Mutational analysis of a nanobody against a DUF4160 domain

The surface covered by this nanobody combines a helical face with neighbouring loops, and mixes charged side chains with hydrophobic ones. It belongs to a DUF4160 domain-containing protein from Phycisphaerae. Nothing here is measured in the laboratory: the structures, and the verdict on each mutation, come from computation.

Target sequence: MPVVFRVGSLVFYFYSNEGNEPPHIHVRKGKGENESVGKWWLADGSSVFAEGFTNAELRTIRSTVLTRRQELIDAWNTHFSN

Starting nanobody (VHH) sequence: QVQLVETGGGLVQPGGSLKLSCAASGSTSSIYSMGWYRQAPGKQRELVATMIGDRPIISEDSVKGRFTISRDNAKNTVYLQMNSLKPEDTAVYYCNALDIGRRVYDYWGQGTQVTVSS

In silico complex, binder last:
Amino acid sequence: MPVVFRVGSLVFYFYSNEGNEPPHIHVRKGKGENESVGKWWLADGSSVFAEGFTNAELRTIRSTVLTRRQELIDAWNTHFSN
Amino acid sequence: QVQLVETGGGLVQPGGSLKLSCAASGSTSSIYSMGWYRQAPGKQRELVATMIGDRPIISEDSVKGRFTISRDNAKNTVYLQMNSLKPEDTAVYYCNALDIGRRVYDYWGQGTQVTVSS
């Protein structure tokens, strides 16, 4: 599954099979029992779900989705669109 | 292609109101969201409000209760009603449309200046 970029310990990535959904990004931190995971819409930076993140991490994720929106759109098009 | 035309900006006194309009034209059938961002001098562009389908999204507590977004589907137009305007609302307001056709495209208007000053 393609990683788009990292912000500190936060990994921003896509799943290969979600190209028919509205544009979004998955974010994870850690592994195993301590893994944090979530999904955000690019249109408004709202979460579909978010588990295990601190409030500071959630603010960083939303800010990142909104401020690096064009980078995320370009990566989405490269991965899913022709 | 989608073209966005903003109108409604201007100079207004604190406490005043403005209504911004953004009309979309061209190939508009796959527009997913339409809304408003703003950029004050020296600041990053920030989301103010957007419509996703019939759902209005207001981004910041600082505008909540003062700004309302609405749309007219027959005209492919979104409106931003701005009430109780404050000097900190001074910015260039940009219309944005996210088109999710075969490729995802982010369309931006040229911007309209809103200035809140005595």
């Amino acid at each position: 599954m393609p990683v788009v970029f990292r912000v500190g310990s936060l990994v921003f990535y896509f799943y290969s099979n979600e190209g028919n959904e509205p544009p979004h990004i998955h974010v994870r931190k850690g592994k195993g029992e301590n893994e944090s995971v979530g999904k955000w819409w690019l249109a408004d930076g709202s979460s579909v779900f978010a588990e295990g993140f601190t409030n500071a991490e959630l603010r960083t994720i939303r800010s990142t989705v909104l401020t690096r929106r064009q980078e995320l759109i370009d990566a989405w098009n490269t991965h899913f669109s022709n | 292609q989608v073209q966005l035309v903003e109108t409604g900006g201007g100079l207004v006194q604190p406490g005043g109101s403005l209504k911004l309009s953004c009309a979309a034209s061209g190939s508009t059938s796959s527009i997913y969201s339409m809304g408003w961002y703003r950029q004050a001098p020296g600041k990053q562009r920030e989301l103010v409000a957007t419509m996703i389908g019939d759902r209005p999204i207001i981004s910041e507590d600082s505008v909540k209760g003062r700004f309302t977004i609405s749309r007219d589907n027959a005209k492919n137009t979104v409106y931003l009603q701005m009430n109780s305007l404050k000097p900190e609302d001074t910015a260039v307001y940009y219309c944005n449309a996210l088109d999710i056709g075969r490729r995802v495209y982010d369309y931006w208007g040229q911007g309209t200046q809103v200035t809140v000053s005595s």

Both chains are numbered sequentially, without an antibody numbering scheme. On the target, the helical face includes R62, L66, R69, Q70, I73, W76 and N77, while the loops supply P22, P23, L42, A43, D44 and S81. The starting nanobody meets this surface with all three CDRs and several framework residues. Each variant is compared with its parent, the best design up to that point. Mutations always refer to the nanobody.

1. What the Y32->S variant does to predicted binding, relative to the parent, is reduce it sharply. In the parent, Y32 of CDR1 packs against target P22 and A43. With serine, the complex can no longer be modelled with confidence. An aromatic ring offers a broad face to proline and alanine, and serine is probably too small to replace it.

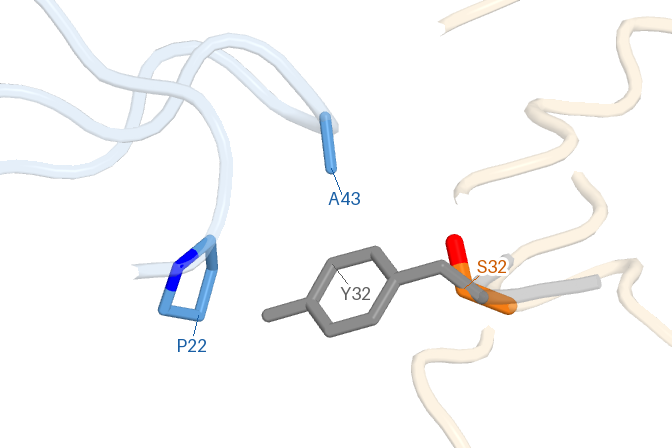
Y32->S beside target P22 and A43, with the old side chain in gray, the new one in orange and the target residues in blue. These views use one predicted model apiece and draw its polar contacts as dashes; only those that persist from model to model count as bonds in the text.

2. As a result of V104->F, predicted affinity falls steeply. V104 of CDR3 sits against target P23, I73 and W76, and its backbone hydrogen-bonds to target N77. The variant has no reliable binding arrangement. Phenylalanine preserves the hydrophobic character, so the likely difficulty is fitting a ring into a space that suits valine.

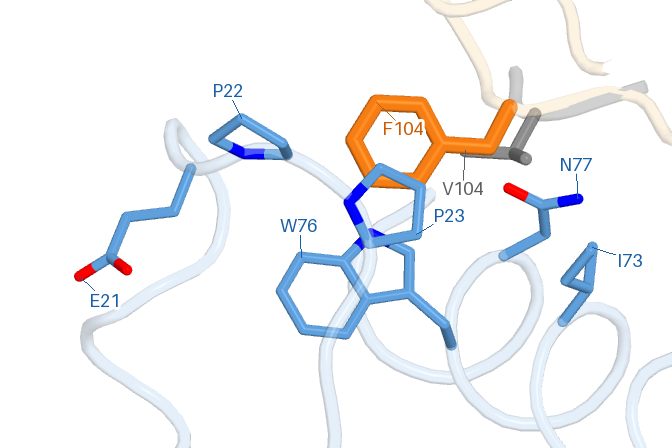
V104->F with target E21, P22, P23, I73, W76 and N77.

3. According to the prediction, the V104->S variant binds the target far worse than the parent. Its placement is again uncertain. Serine should fit and could in principle keep the backbone bond to target N77, but it brings a hydroxyl to the nonpolar cluster of P23, I73 and W76. The position appears to need hydrophobic contact as well as a compact shape.

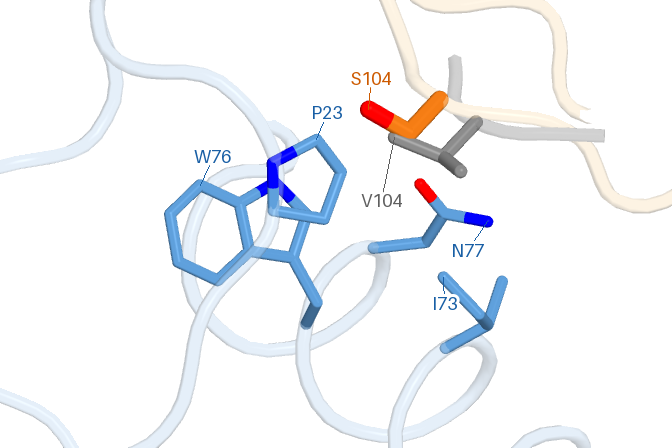
V104->S with target P23, I73, W76 and N77.

4. The Y32->N/V104->I variant is expected to lose a great deal of affinity for the target. No dependable complex emerges. Asparagine removes the ring that lies on target P22 and A43, while isoleucine adds a carbon beside target P23, I73 and W76. Either could be harmful, and this variant cannot separate them.

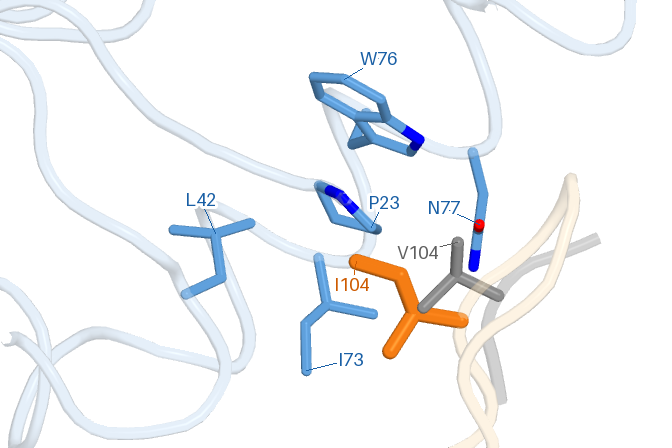
The V104->I mutation of the Y32->N/V104->I variant, with target P23, L42, I73, W76 and N77.

5. Introduced into the parent, L98->Y produces a loss in modelled binding. L98 of CDR3 packs on target A43, whereas the tyrosine variant cannot be positioned confidently. A rigid ring tipped with a hydroxyl may be hard to accommodate in this largely nonpolar part of the interface. The starting design remains the parent.

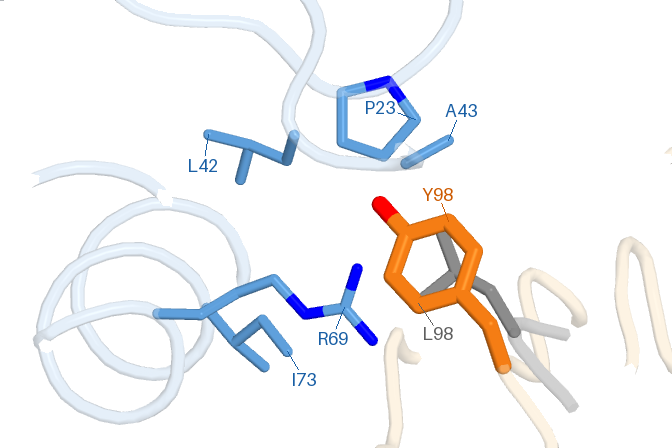
L98->Y with target P23, L42, A43, R69 and I73.

6. The effect of I57->K on predicted binding is to improve it. I57 of CDR2 rests against target D44, and lysine turns that contact into a salt bridge. Elsewhere, nanobody T50 now packs on D44, and nanobody D106 on target R69. A polar side chain is plausibly a better neighbour for a carboxylate than a hydrocarbon is. I57->K is carried forward.

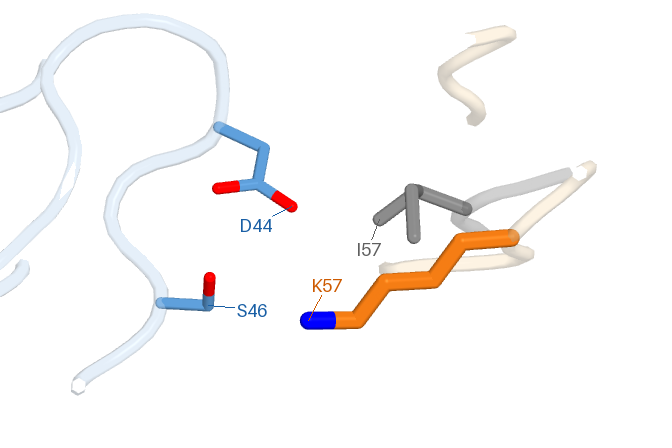
I57->K with target D44 and S46.

7. With R102->L, computed affinity holds about level. R102 of CDR3 hydrogen-bonds to target S81 through the backbone, while leucine makes no persistent contact with the target. Neither that bond nor the positive charge seems to contribute much. The parent keeps R102.

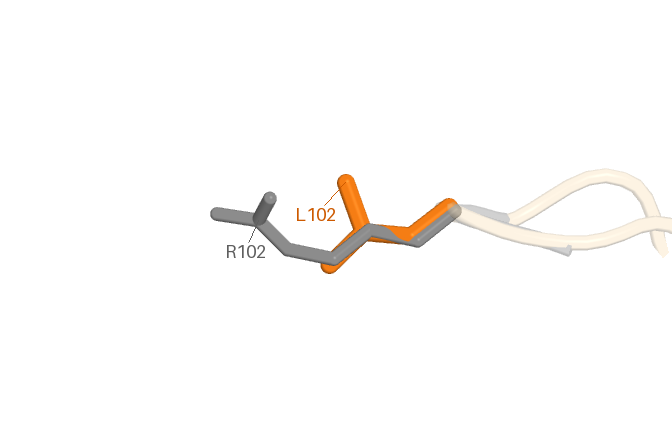
R102->L, with no target residue near enough to be drawn.

8. The Y32->N variant is predicted to bind much more weakly than the parent. Where tyrosine covers target P22 and A43, asparagine only grazes A43, and nanobody R103 also loses its packing on target S81. Together with the serine result, this suggests that a small polar residue cannot stand in for the ring. Y32->N is damaging enough alone that variant 4 says little about V104->I.

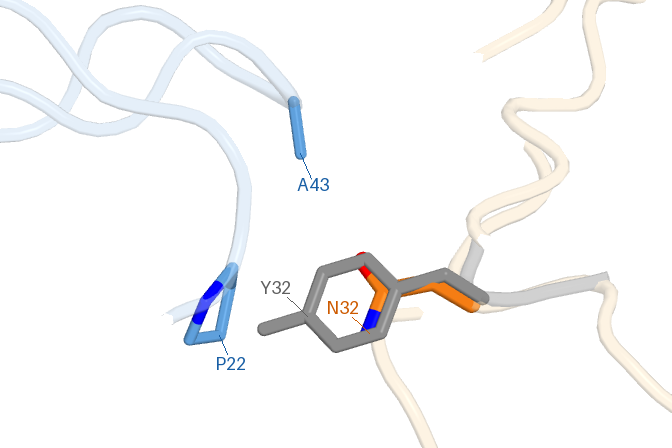
Y32->N with target P22 and A43.

9. The L98->M variant is expected to gain affinity for the target. Leucine packs only on target A43, but methionine also reaches P23, L42 and I73, linking the target's loops to its helical face. Its unbranched, flexible chain can presumably follow a hydrophobic recess that branched leucine fills incompletely and rigid tyrosine fits poorly. L98->M joins I57->K in the new parent.

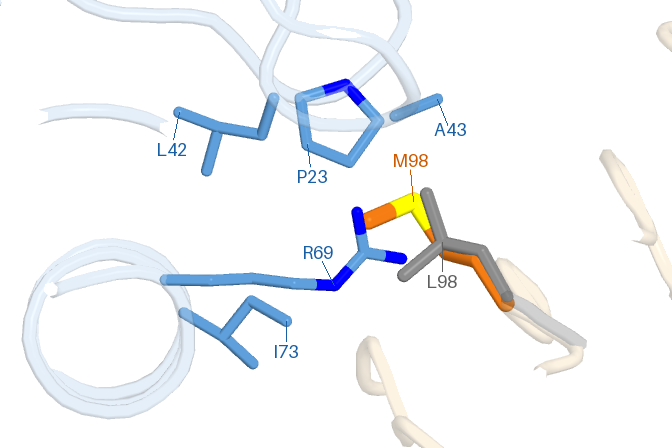
L98->M with target P23, L42, A43, R69 and I73.

10. In this parent, I52->V produces no appreciable change in predicted binding. I52 of CDR2 by now only brushes target A43 and D44, and the shorter valine has no lasting contact. Trimming a side chain this marginal apparently costs little. I52 is retained.

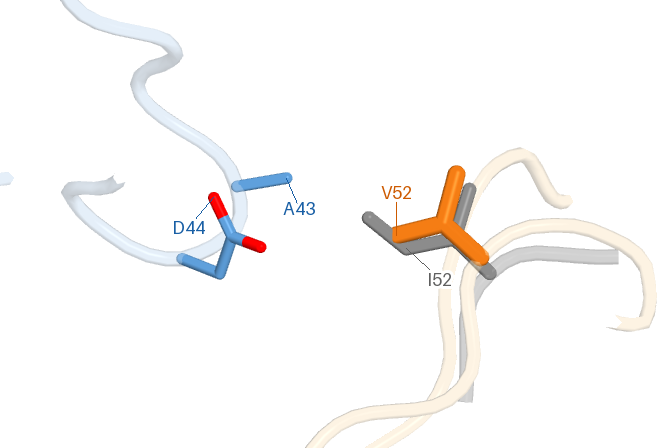
I52->V with target A43 and D44.

11. What I100->A does to modelled binding is essentially nothing. I100 of CDR3 packs on target P23, and so does alanine. The rest of the isoleucine side chain therefore seems dispensable, in contrast to the bulk of nanobody Y32. The parent is unchanged.

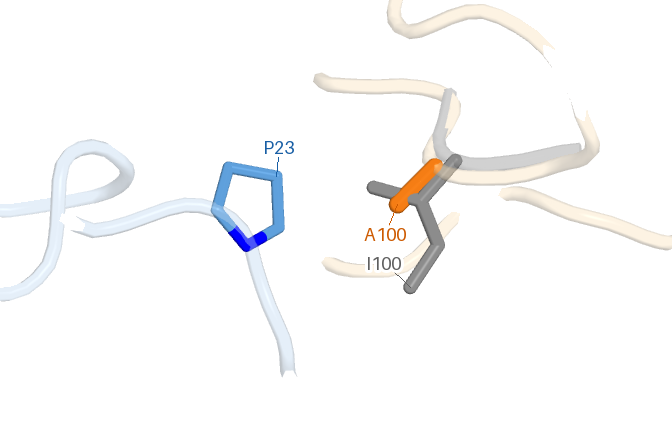
I100->A with target P23.

12. Following K57->N, predicted affinity stays about the same. The salt bridge to target D44 disappears, leaving asparagine in only faint contact with it. This qualifies the reading of variant 6: at least with M98 present, the ion pair is not required. The earlier gain may owe more to replacing isoleucine with a polar residue than to the charge itself. K57 stays in the parent.

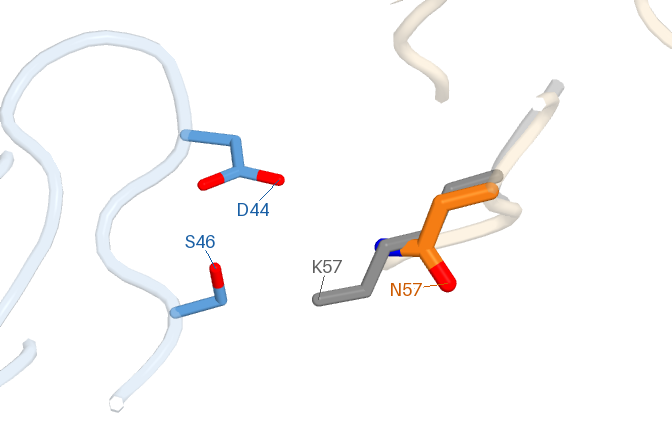
K57->N with target D44 and S46.

13. According to the prediction, the D99->A/D106->L variant binds the target better than the parent. Both positions lie in CDR3. Position 99 has no stable target contact as either residue. D106 forms a salt bridge with target R69 and packs on R69 and I73; leucine gives up the salt bridge, keeps the packing and extends it to Q70. The backbone of nanobody S59 also gains a hydrogen bond to target R62. Leucine may suit I73 and the aliphatic parts of R69 and Q70 better than a carboxylate does, but removing D99 could alter the loop's shape or charge, so neither mutation can take sole credit. Both are carried forward.

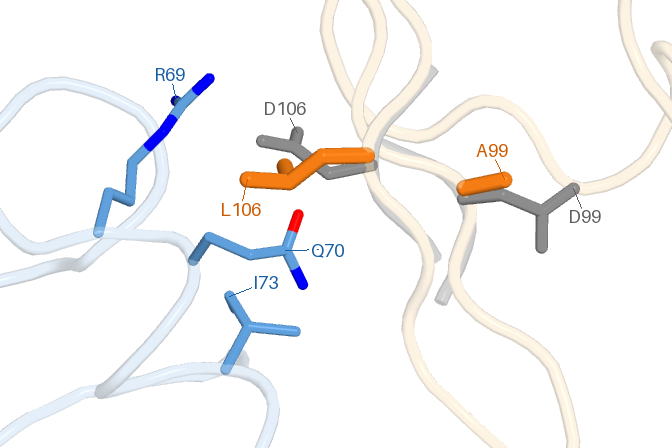
D99->A/D106->L with target R69, Q70 and I73.

14. The Y32->H/L106->Y variant is computed to lose much of the parent's affinity. Histidine keeps the contact with target P22 but not with A43. Y106 hydrogen-bonds to target R69 and packs on R69 and I73, but no longer on Q70. The disturbance spreads: nanobody L47 leaves target L66, and the hydrogen bonds from nanobody S59 to target R62 and nanobody N96 to target R69 are lost. The smaller ring at 32, the larger one at 106, or both may shift the nanobody on its site. Neither mutation is kept.

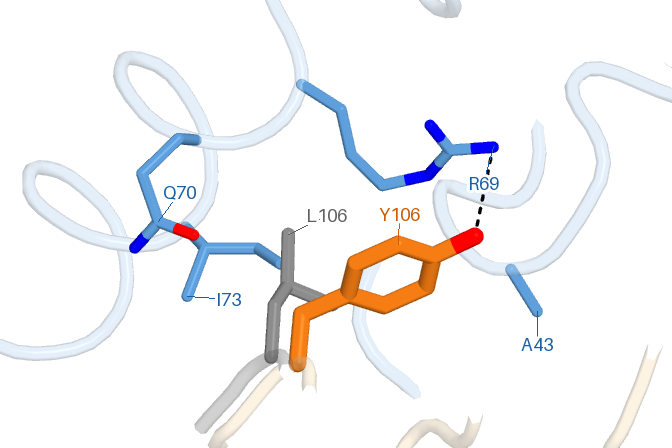
The L106->Y mutation of the Y32->H/L106->Y variant, with target A43, R69, Q70 and I73.

15. Placed in the parent, Y105->E produces no net change in predicted binding. Although it lies between V104 and L106 in CDR3, position 105 makes no sustained contact with the target as tyrosine or as glutamate. That probably explains why so drastic a chemical change is tolerated. Y105 is retained.

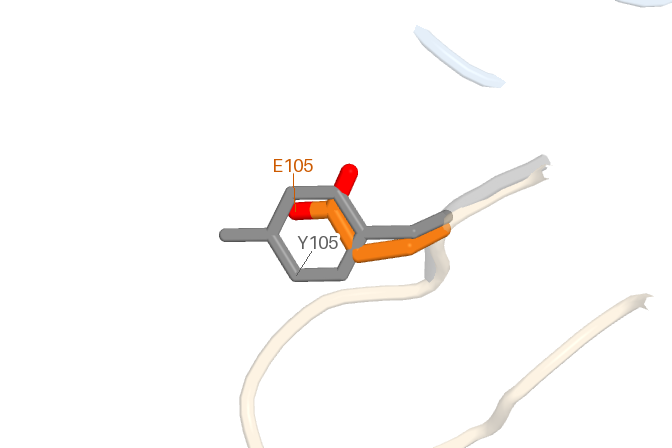
Y105->E, with no target residue close enough to be drawn.

16. The effect of S59->I on modelled binding is a large reduction. The backbone hydrogen bond from this CDR2 residue to target R62 survives, while nanobody M98 loses its packing on target I73. These contacts do not readily explain a loss of this size. A bulky, branched side chain may disturb the local backbone or the nanobody's orientation. The parent keeps serine.

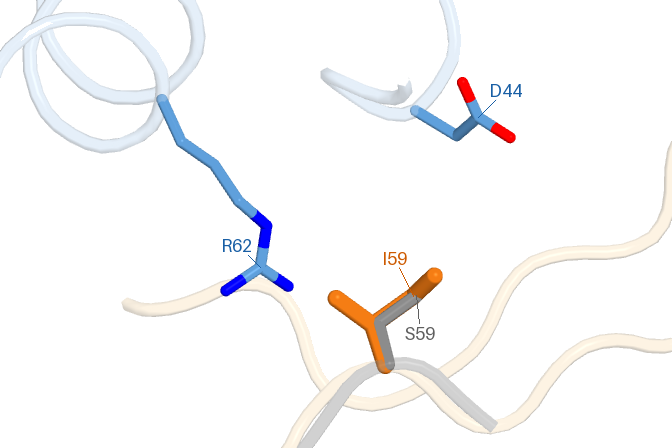
S59->I with target D44 and R62.

17. As a result of V104->D, predicted affinity drops severely. In this parent, valine packs on target P23 and I73 and keeps its backbone bond to N77, whereas the variant yields no trustworthy complex. Aspartate is close to valine in size, but burying its charge among nonpolar residues is likely to be costly. This agrees with the serine result, and V104 remains.

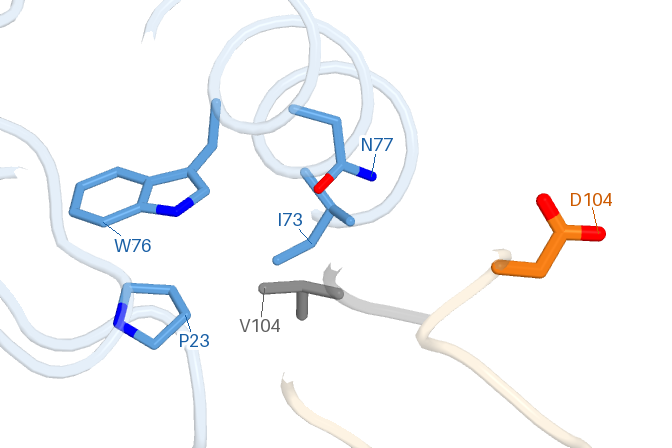
V104->D, laid onto the parent's pose, with target P23, I73, W76 and N77.

18. The R103->Q variant is predicted to bind about as well as the parent. Arginine and glutamine at this CDR3 position both pack on target N77 and S81. A long polar side chain seems sufficient here, with or without a charge. The mutation is not adopted.

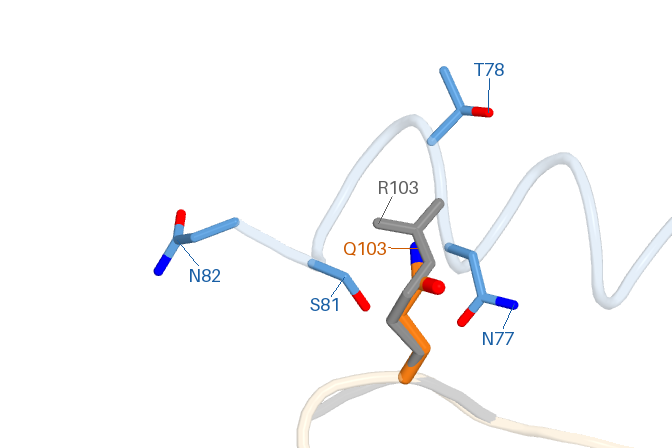
R103->Q with target N77, T78, S81 and N82.

The best design overall is variant 13, which carries I57->K/L98->M/D99->A/D106->L. It is predicted to bind far better than the starting nanobody, and its interface is modelled with confidence.

Final sequence: QVQLVETGGGLVQPGGSLKLSCAASGSTSSIYSMGWYRQAPGKQRELVATMIGDRPKISEDSVKGRFTISRDNAKNTVYLQMNSLKPEDTAVYYCNAMAIGRRVYLYWGQGTQVTVSS

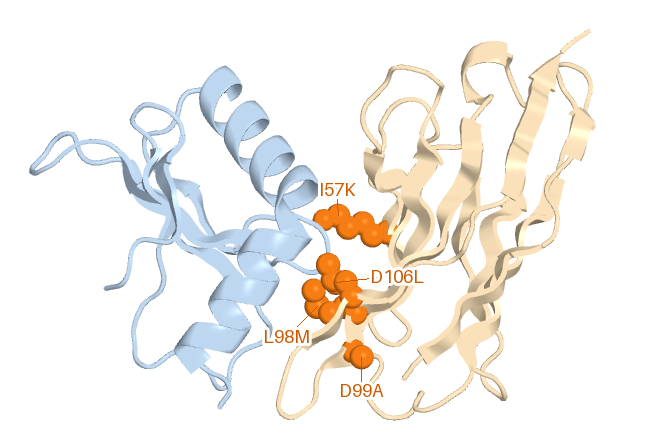
The final complex, with the target in pale blue, the nanobody in pale orange and the side chains that differ from the start as orange spheres.

Against this target, the predictions favor a closely fitted hydrophobic centre. Nanobody position 32 is best served by tyrosine lying across target P22 and A43. Position 104 favors compact, nonpolar valine against target P23 and I73, and position 98 a flexible methionine reaching P23, L42, A43 and I73. Leucine at 106, tested together with alanine at 99, is favored over the aspartate that pairs with target R69. That arginine still receives hydrogen bonds from nanobody Y37 and N96, neither of which was varied.

Around this centre, the predictions favor a polar residue at nanobody position 57, beside target D44, and serine at 59, near target R62. Positions 52, 100, 102, 103 and 105 each tolerate the replacement tried, with no clear gain. The changes to avoid, on the same computed evidence, are small polar residues at 32, a bulky ring or a polar or charged group at 104, tyrosine at 98, isoleucine at 59, and histidine at 32 combined with tyrosine at 106.